Biochemist: What is the target?

Structural biologist: A two-component system response regulator from Micrococcales, possibly just one domain of it. The site spans helices, loops and a strand. Every effect on binding here, like every structure, is predicted rather than measured.

Biochemist: The target sequence is MADREVELTAREFALLEAFVEHPEQVLSREQLLGMVWDMDFDPGSNVVDVFVRSLRSKIGSERIVTVRGVGYRLRG

The starting nanobody, numbered sequentially along its chain, is DVQLVESGGGLVQPGGSLRLSCAASESLSNVPFMAWYRQGPGEQRELVAVIFNPDNPFYADSVKGRFTISRDNAKNMVYLLMSNLRPEDTAVYYCNRENRPPWGQGTQVTVSS

The first variant combines F33I in CDR1 and P57A in CDR2. What do the old residues touch?

Structural biologist: Phe33 rests on the target's Val20 and Leu74; Pro57 has no stable contact. The pair scores above the start and becomes the working design. Ile33 keeps Leu74, Ala57 stays free, and CDR3 gains contacts with the target's Val20, Glu21 and Pro23. The smaller side chain may let CDR3 settle closer, though neither mutation is isolated.

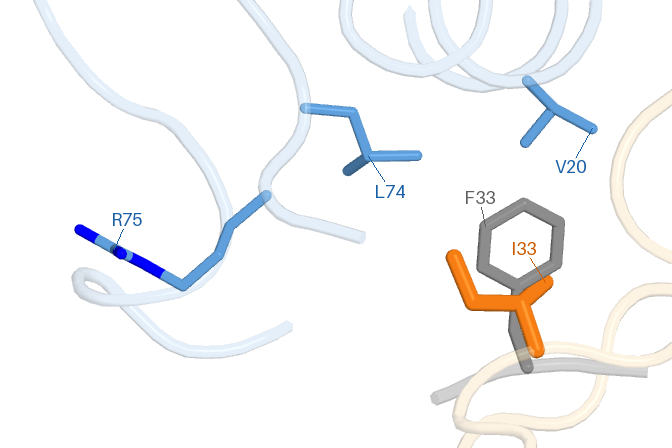
F33I near the target's Val20 and Leu74, with the old side chain gray, the new orange and target residues blue. Here and below, any dashes link polar atoms that lie close in one sampled model; some don't hold up in repeat predictions, and the text doesn't count them.

Biochemist: What about F58S with R100S?

Structural biologist: Phe58 in CDR2 covers the target's Leu8, Leu16, Lys58 and Ile59; Arg100 in CDR3 meets its Pro23. This scores far below the working design, with no reliable docking. Serine probably covers that hydrophobic patch poorly, but either mutation could contribute.

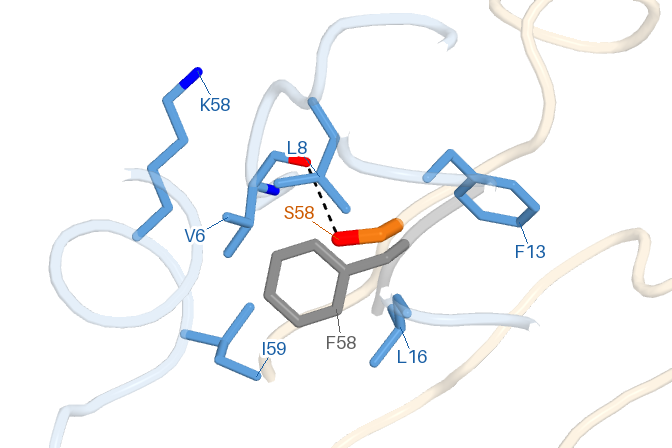
F58S near the target's Leu8, Leu16 and Ile59.

Biochemist: And P54D with N56R, in CDR2?

Structural biologist: Pro54 has no lasting contact, and Asn56 grazes the target's Ile59. The variant is predicted to bind better, and both are kept. Asp54 forms a salt bridge with the target's Arg63, which Asn53 also hydrogen-bonds, while Arg56 bonds to the backbone of its Lys58 and Ile59. Together these likely anchor the loop.

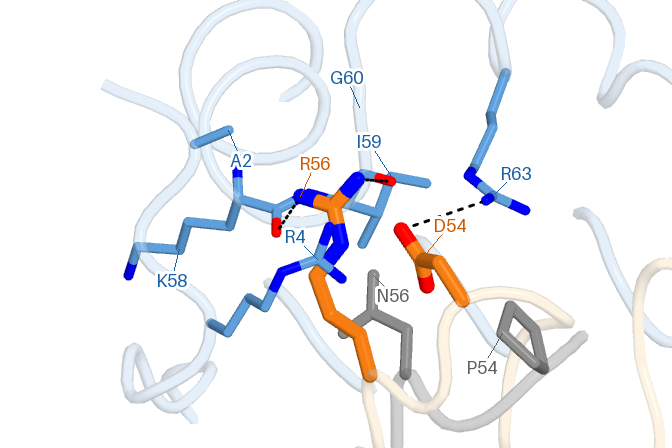
P54D and N56R near the target's Lys58, Ile59 and Arg63.

Biochemist: What does E98Y do in CDR3?

Structural biologist: Glu98 lies against the target's Pro23. Tyrosine comes out behind in the prediction. It keeps Pro23 and adds Gly76, so lost contacts don't explain the drop.

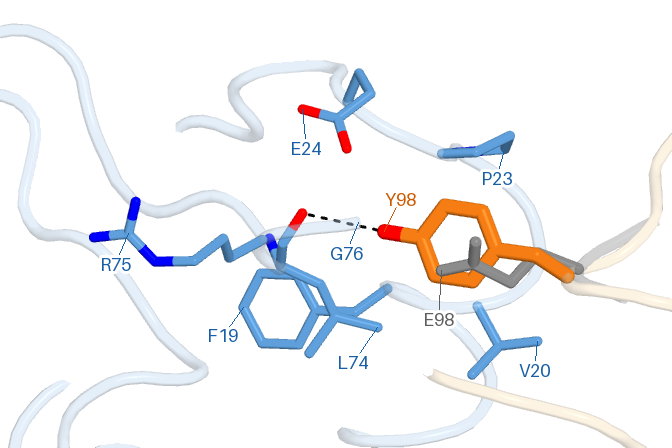
E98Y near the target's Pro23 and Gly76.

Biochemist: R56D with Y59V?

Structural biologist: Arg56 holds the target's backbone, and Tyr59 in CDR2 brushes its Phe13. The pair is expected to hurt greatly. Val59 still brushes Phe13. Asp56 pairs with the target's Arg63, but the backbone bonds go, as do the Asn53 bond and Phe52's contact with the target's Ile59. A second acid may pull the loop out of place.

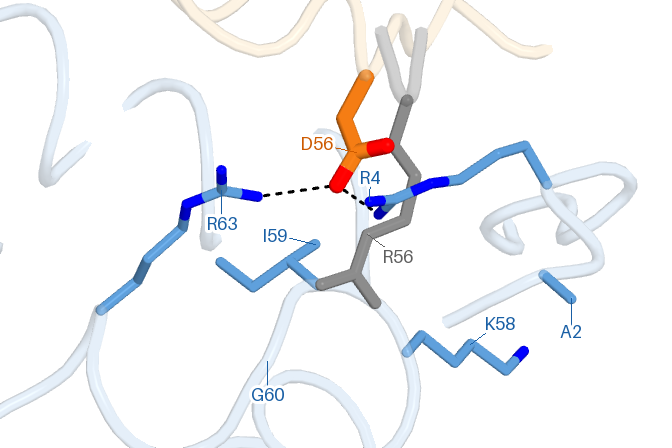
R56D near the target's Ile59 and Arg63.

Biochemist: How about E98R?

Structural biologist: From Glu98's contact with the target's Pro23, the change to arginine comes out ahead in the prediction and joins the working design. Arg98 hydrogen-bonds to the target's backbone at Phe19, Val20, Leu74 and Gly76. Its long, multi-donor side chain probably reaches carbonyls that glutamate and tyrosine cannot satisfy. The binder's Tyr37, Val50 and Arg100 gain contacts too, though Asn99 loses a bond.

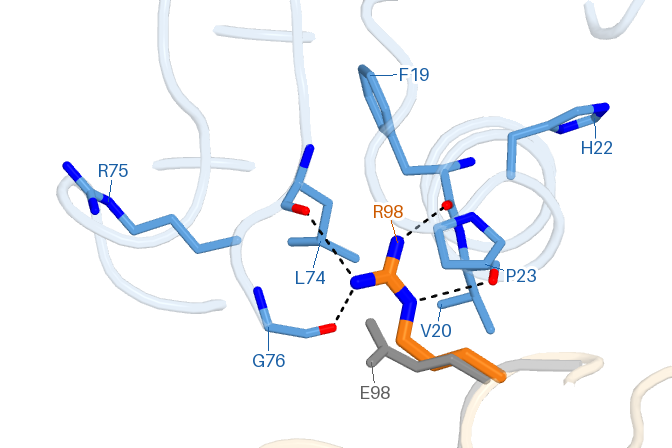
E98R near the target's Phe19, Val20, Leu74 and Gly76.

Biochemist: F52Y with D55A, in CDR2?

Structural biologist: Phe52 sits on the target's Ile59 and Arg63; Asp55 skims its Arg4. This is predicted to bind much worse. Ala55 reaches the target's Met1 and Arg4 backbone, but Tyr52 loses Ile59. The hydroxyl may fit poorly there, though the two effects cannot be separated.

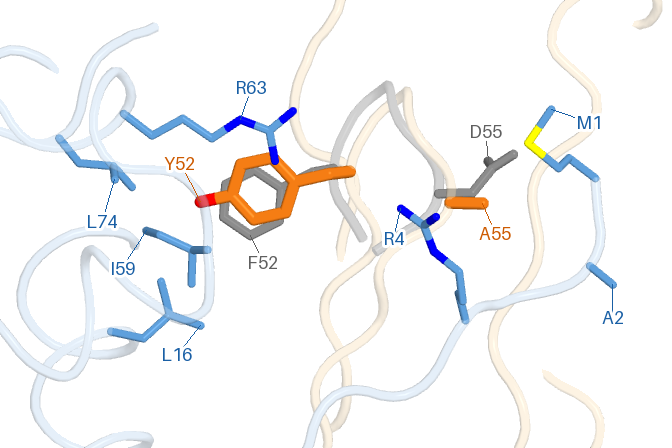
F52Y and D55A near the target's Arg4, Ile59 and Arg63.

Biochemist: V50I with F58L?

Structural biologist: Val50 in CDR2 touches the target's Val20, and Phe58 its Leu8, Phe13, Leu16 and Ile59. The variant scores far below the working design. Ile50 shifts to the target's Leu16, and Leu58 trades Phe13 for Val6. Both remain hydrophobic, so shape may be the problem.

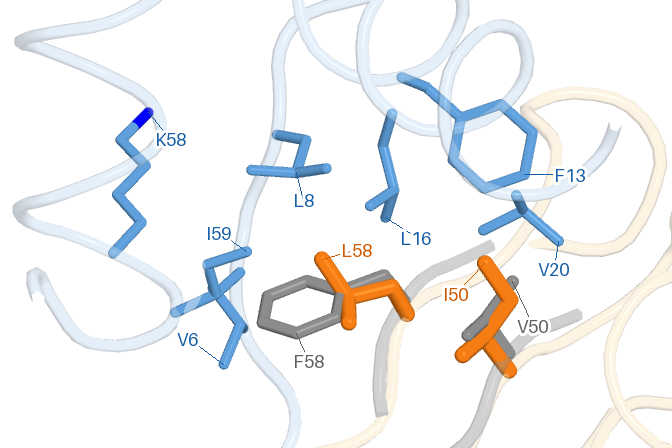
V50I and F58L near the target's Phe13, Leu16 and Val20.

Biochemist: R56K with R100E?

Structural biologist: Arg56 bonds to the target's Lys58 backbone, close to its like-charged Arg4. Arg100 now bridges to the target's Glu24 and bonds to Gly76. The pair is expected to hurt. Those bonds vanish, Lys56 nears the target's positive Arg63, and Glu100 keeps only Pro23. Reversing the charge near the target's Glu24 is a plausible cause.

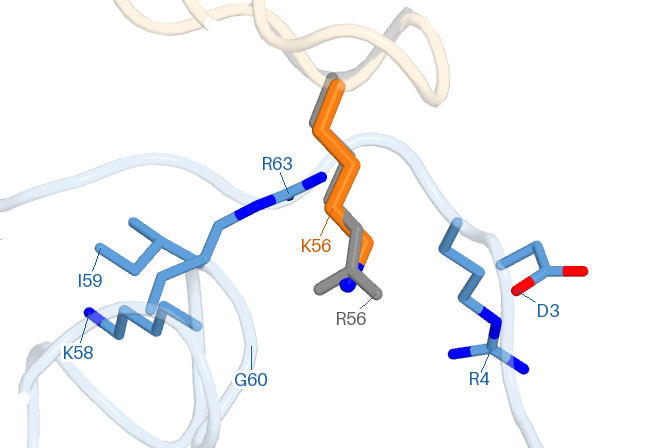
R56K near the target's Arg4, Lys58 and Arg63.

Biochemist: And R56F alone?

Structural biologist: It replaces the same arginine on the target's Lys58 backbone and comes out far behind in the prediction. Phe56 only grazes the target's Ala2 and Arg63, and Phe52 loses its hold on Ile59. A ring with no hydrogen-bond donor seems ill suited to this polar edge.

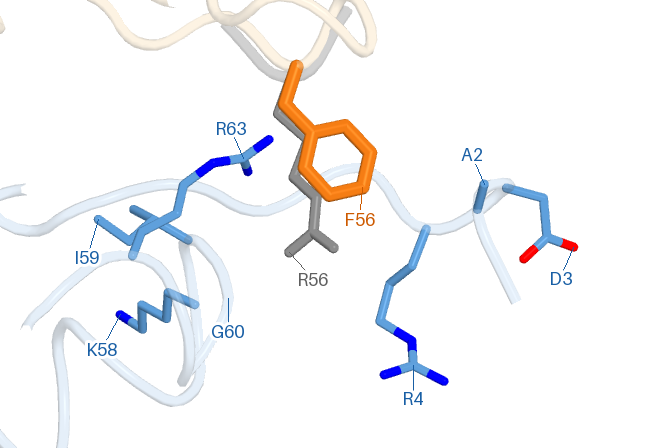
R56F near the target's Ala2, Lys58 and Arg63.

Biochemist: P32Q with N99R?

Structural biologist: Pro32 in CDR1 meets the target's Gly76; Asn99 in CDR3 bonds to its Glu21 backbone. The variant is predicted to bind far worse. Gln32 keeps Gly76, but Arg99 moves to the target's Pro23, while Arg98 loses a backbone bond and Arg100 its salt bridge. A third consecutive arginine may disturb its neighbors.

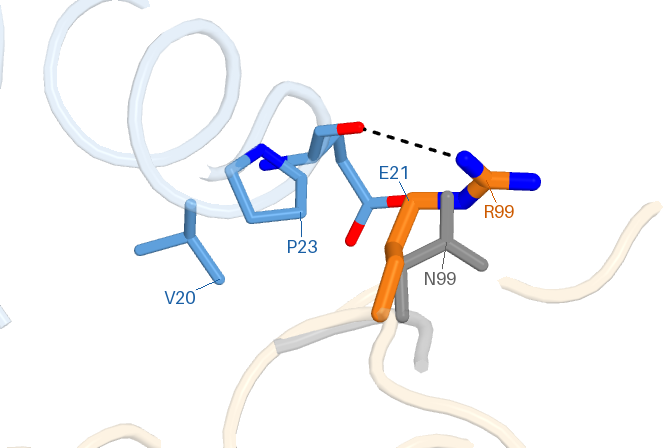
N99R near the target's Glu21 and Pro23.

Biochemist: D54F with R56Y?

Structural biologist: Asp54 engages the target's Arg4 and Arg63, and Arg56 its Lys58 backbone. This scores far below the working design and yields no trustworthy complex. Two bulky rings presumably cannot replace those polar links.

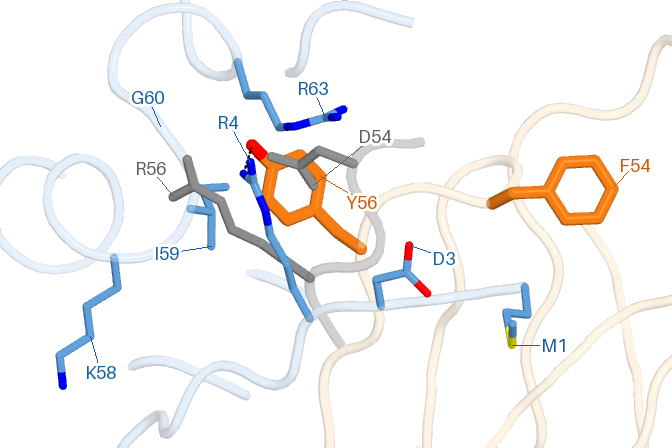
D54F and R56Y near the target's Arg4, Lys58 and Arg63.

Biochemist: F52W with D54N?

Structural biologist: Phe52 and Asp54 both contact the target's Arg63, by packing and by charge. The pair is expected to hurt badly. Trp52 keeps its partners and adds the target's Leu16, but Asn54 hardly reaches Arg63, and Asn53 loses its bond. The missing charge, the extra bulk or both could be responsible.

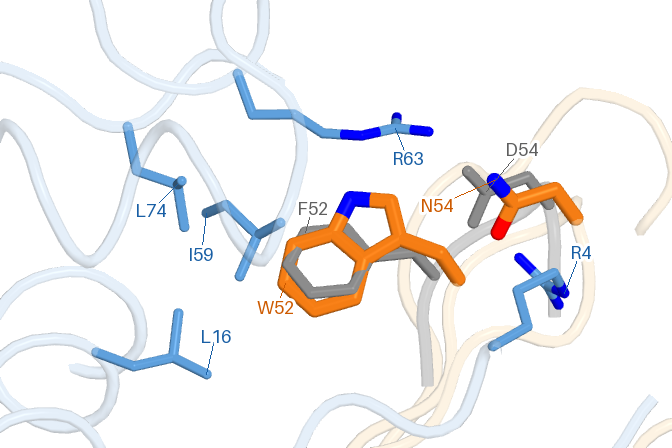
F52W and D54N near the target's Leu16, Ile59 and Arg63.

Biochemist: Y59W with N99H?

Structural biologist: Tyr59 brushes the target's Phe13, and Asn99 bonds to its Glu21 backbone. The variant comes out behind in the prediction. Trp59 adds nothing, His99 touches Glu21 without the bond, and the framework's Tyr37 loses Glu21 altogether. Weaker hydrogen bonding there is the likelier cause.

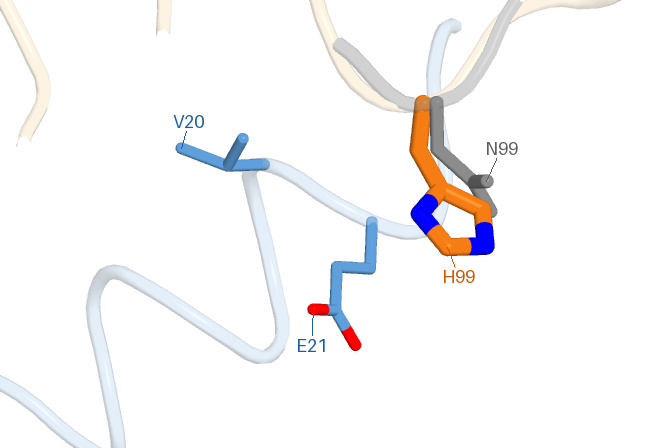
N99H near the target's Val20 and Glu21.

Biochemist: What about I33L?

Structural biologist: Ile33 rests on the target's Leu74. Leucine is predicted to bind much worse. It only skims the target's Val20 and Leu74, while the binder's Tyr37 and Val50 lose their usual partners. The two are isomers, so branching probably determines the fit.

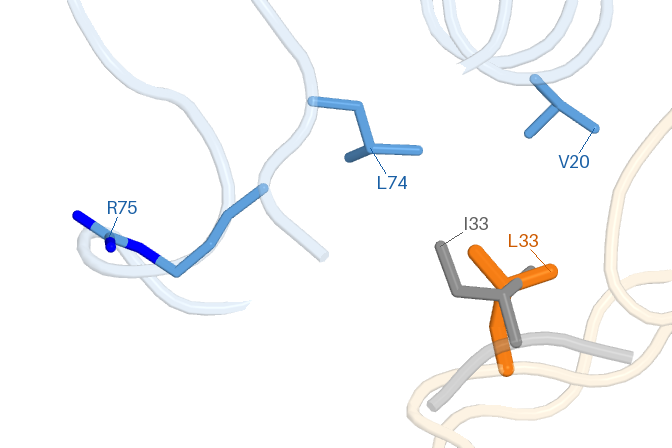
I33L near the target's Val20 and Leu74.

Biochemist: R56K with F58V?

Structural biologist: Arg56 holds the target's Lys58 backbone, and Phe58 covers the hydrophobic patch. This scores about level with the working design, which stays unchanged. Val58 retains the target's Leu8, Phe13 and Leu16, Lys56 meets its Val6 and Ile59, and Ala57 gains backbone bonds to its Arg4 and Val6. These may offset the smaller side chain, so a ring at 58 is not essential.

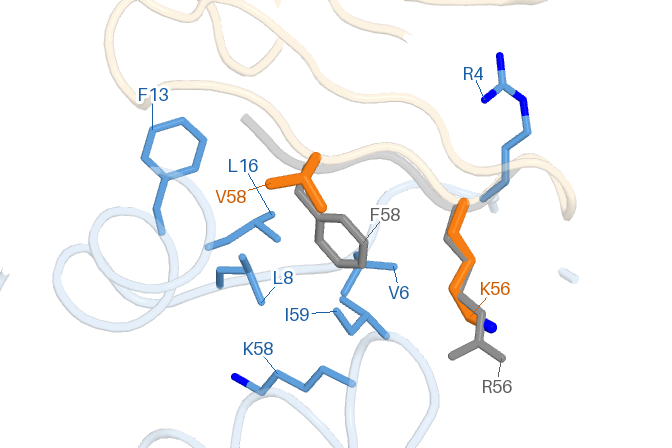
R56K and F58V near the target's Val6, Phe13 and Ile59.

Biochemist: And F52D?

Structural biologist: Phe52 lies across the target's Ile59 and Arg63. Aspartate scores far below it, with no dependable binding position. Despite the nearby positive charge, this spot appears to need nonpolar cover.

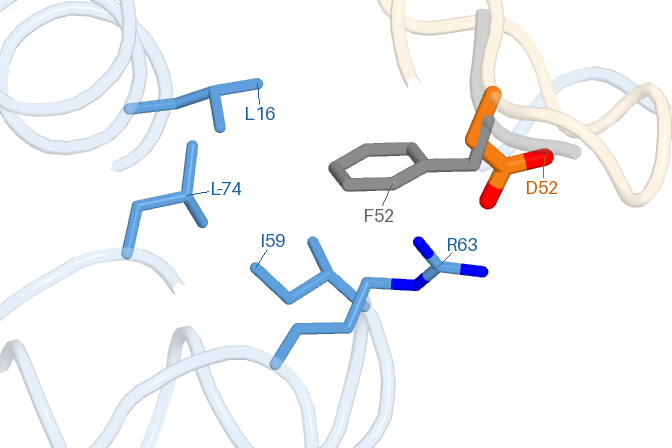
F52D near the target's Ile59 and Arg63.

Biochemist: D55Q with Y59I?

Structural biologist: Asp55 and Tyr59 only graze the target's Arg4 and Phe13, respectively. The prediction is essentially unchanged, and neither is kept. Gln55 stays peripheral, Ile59 meets the target's Glu5, and Ala57 gains backbone bonds without evident benefit. Both positions seem to tolerate some change.

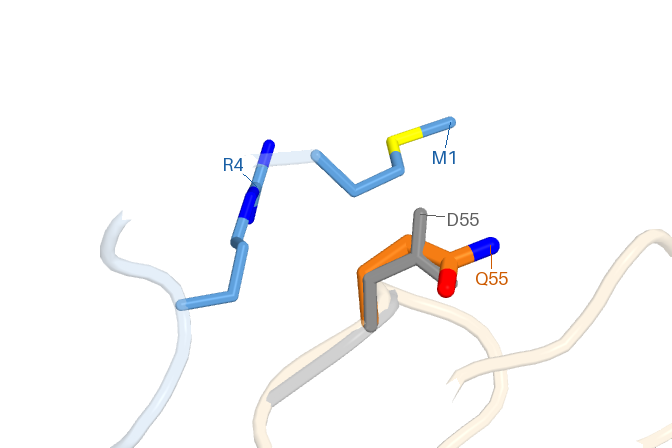
D55Q near the target's Met1 and Arg4.

Biochemist: Which design is best overall?

Structural biologist: The one carrying F33I, P54D, N56R, P57A and E98R. It is predicted to bind far better than the start, with a confidently modelled interface.

Its sequence is DVQLVESGGGLVQPGGSLRLSCAASESLSNVPIMAWYRQGPGEQRELVAVIFNDDRAFYADSVKGRFTISRDNAKNMVYLLMSNLRPEDTAVYYCNRRNRPPWGQGTQVTVSS

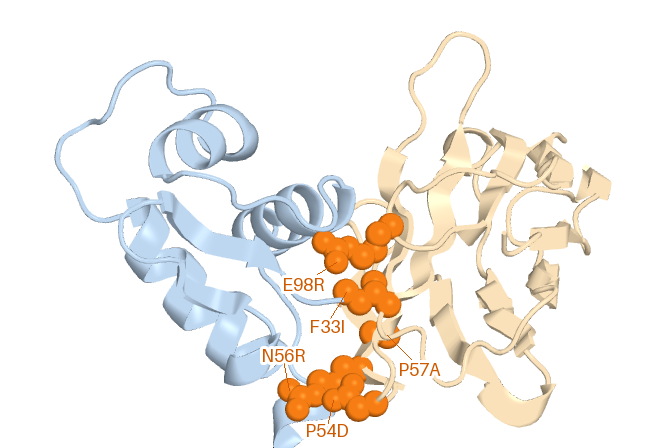
The final complex, with the target pale blue, the binder pale orange and side chains that differ from the start as orange spheres.

Biochemist: So what does this target want from a binder?

Structural biologist: The predictions favor closely fitted hydrophobic side chains: Ile33 on the target's Leu74, Phe52 on its Ile59 and Arg63, and Phe58 on the patch around its Leu16, where valine is tolerated alongside Lys56. Around these they favor polar anchors: Arg98 on the target's backbone carbonyls, Asp54 at its Arg63, and arginine or perhaps lysine at 56. Asn99 at the target's Glu21 and Arg100 at its Glu24 look worth keeping, though evidence for them, as for Asp54, comes from paired mutations.

The predictions disfavor leucine at 33, aspartate at 52, aromatics at 56 and tyrosine at 98. Less certainly, they argue against larger rings at 52, serine at 58, and acids at 56 or 100.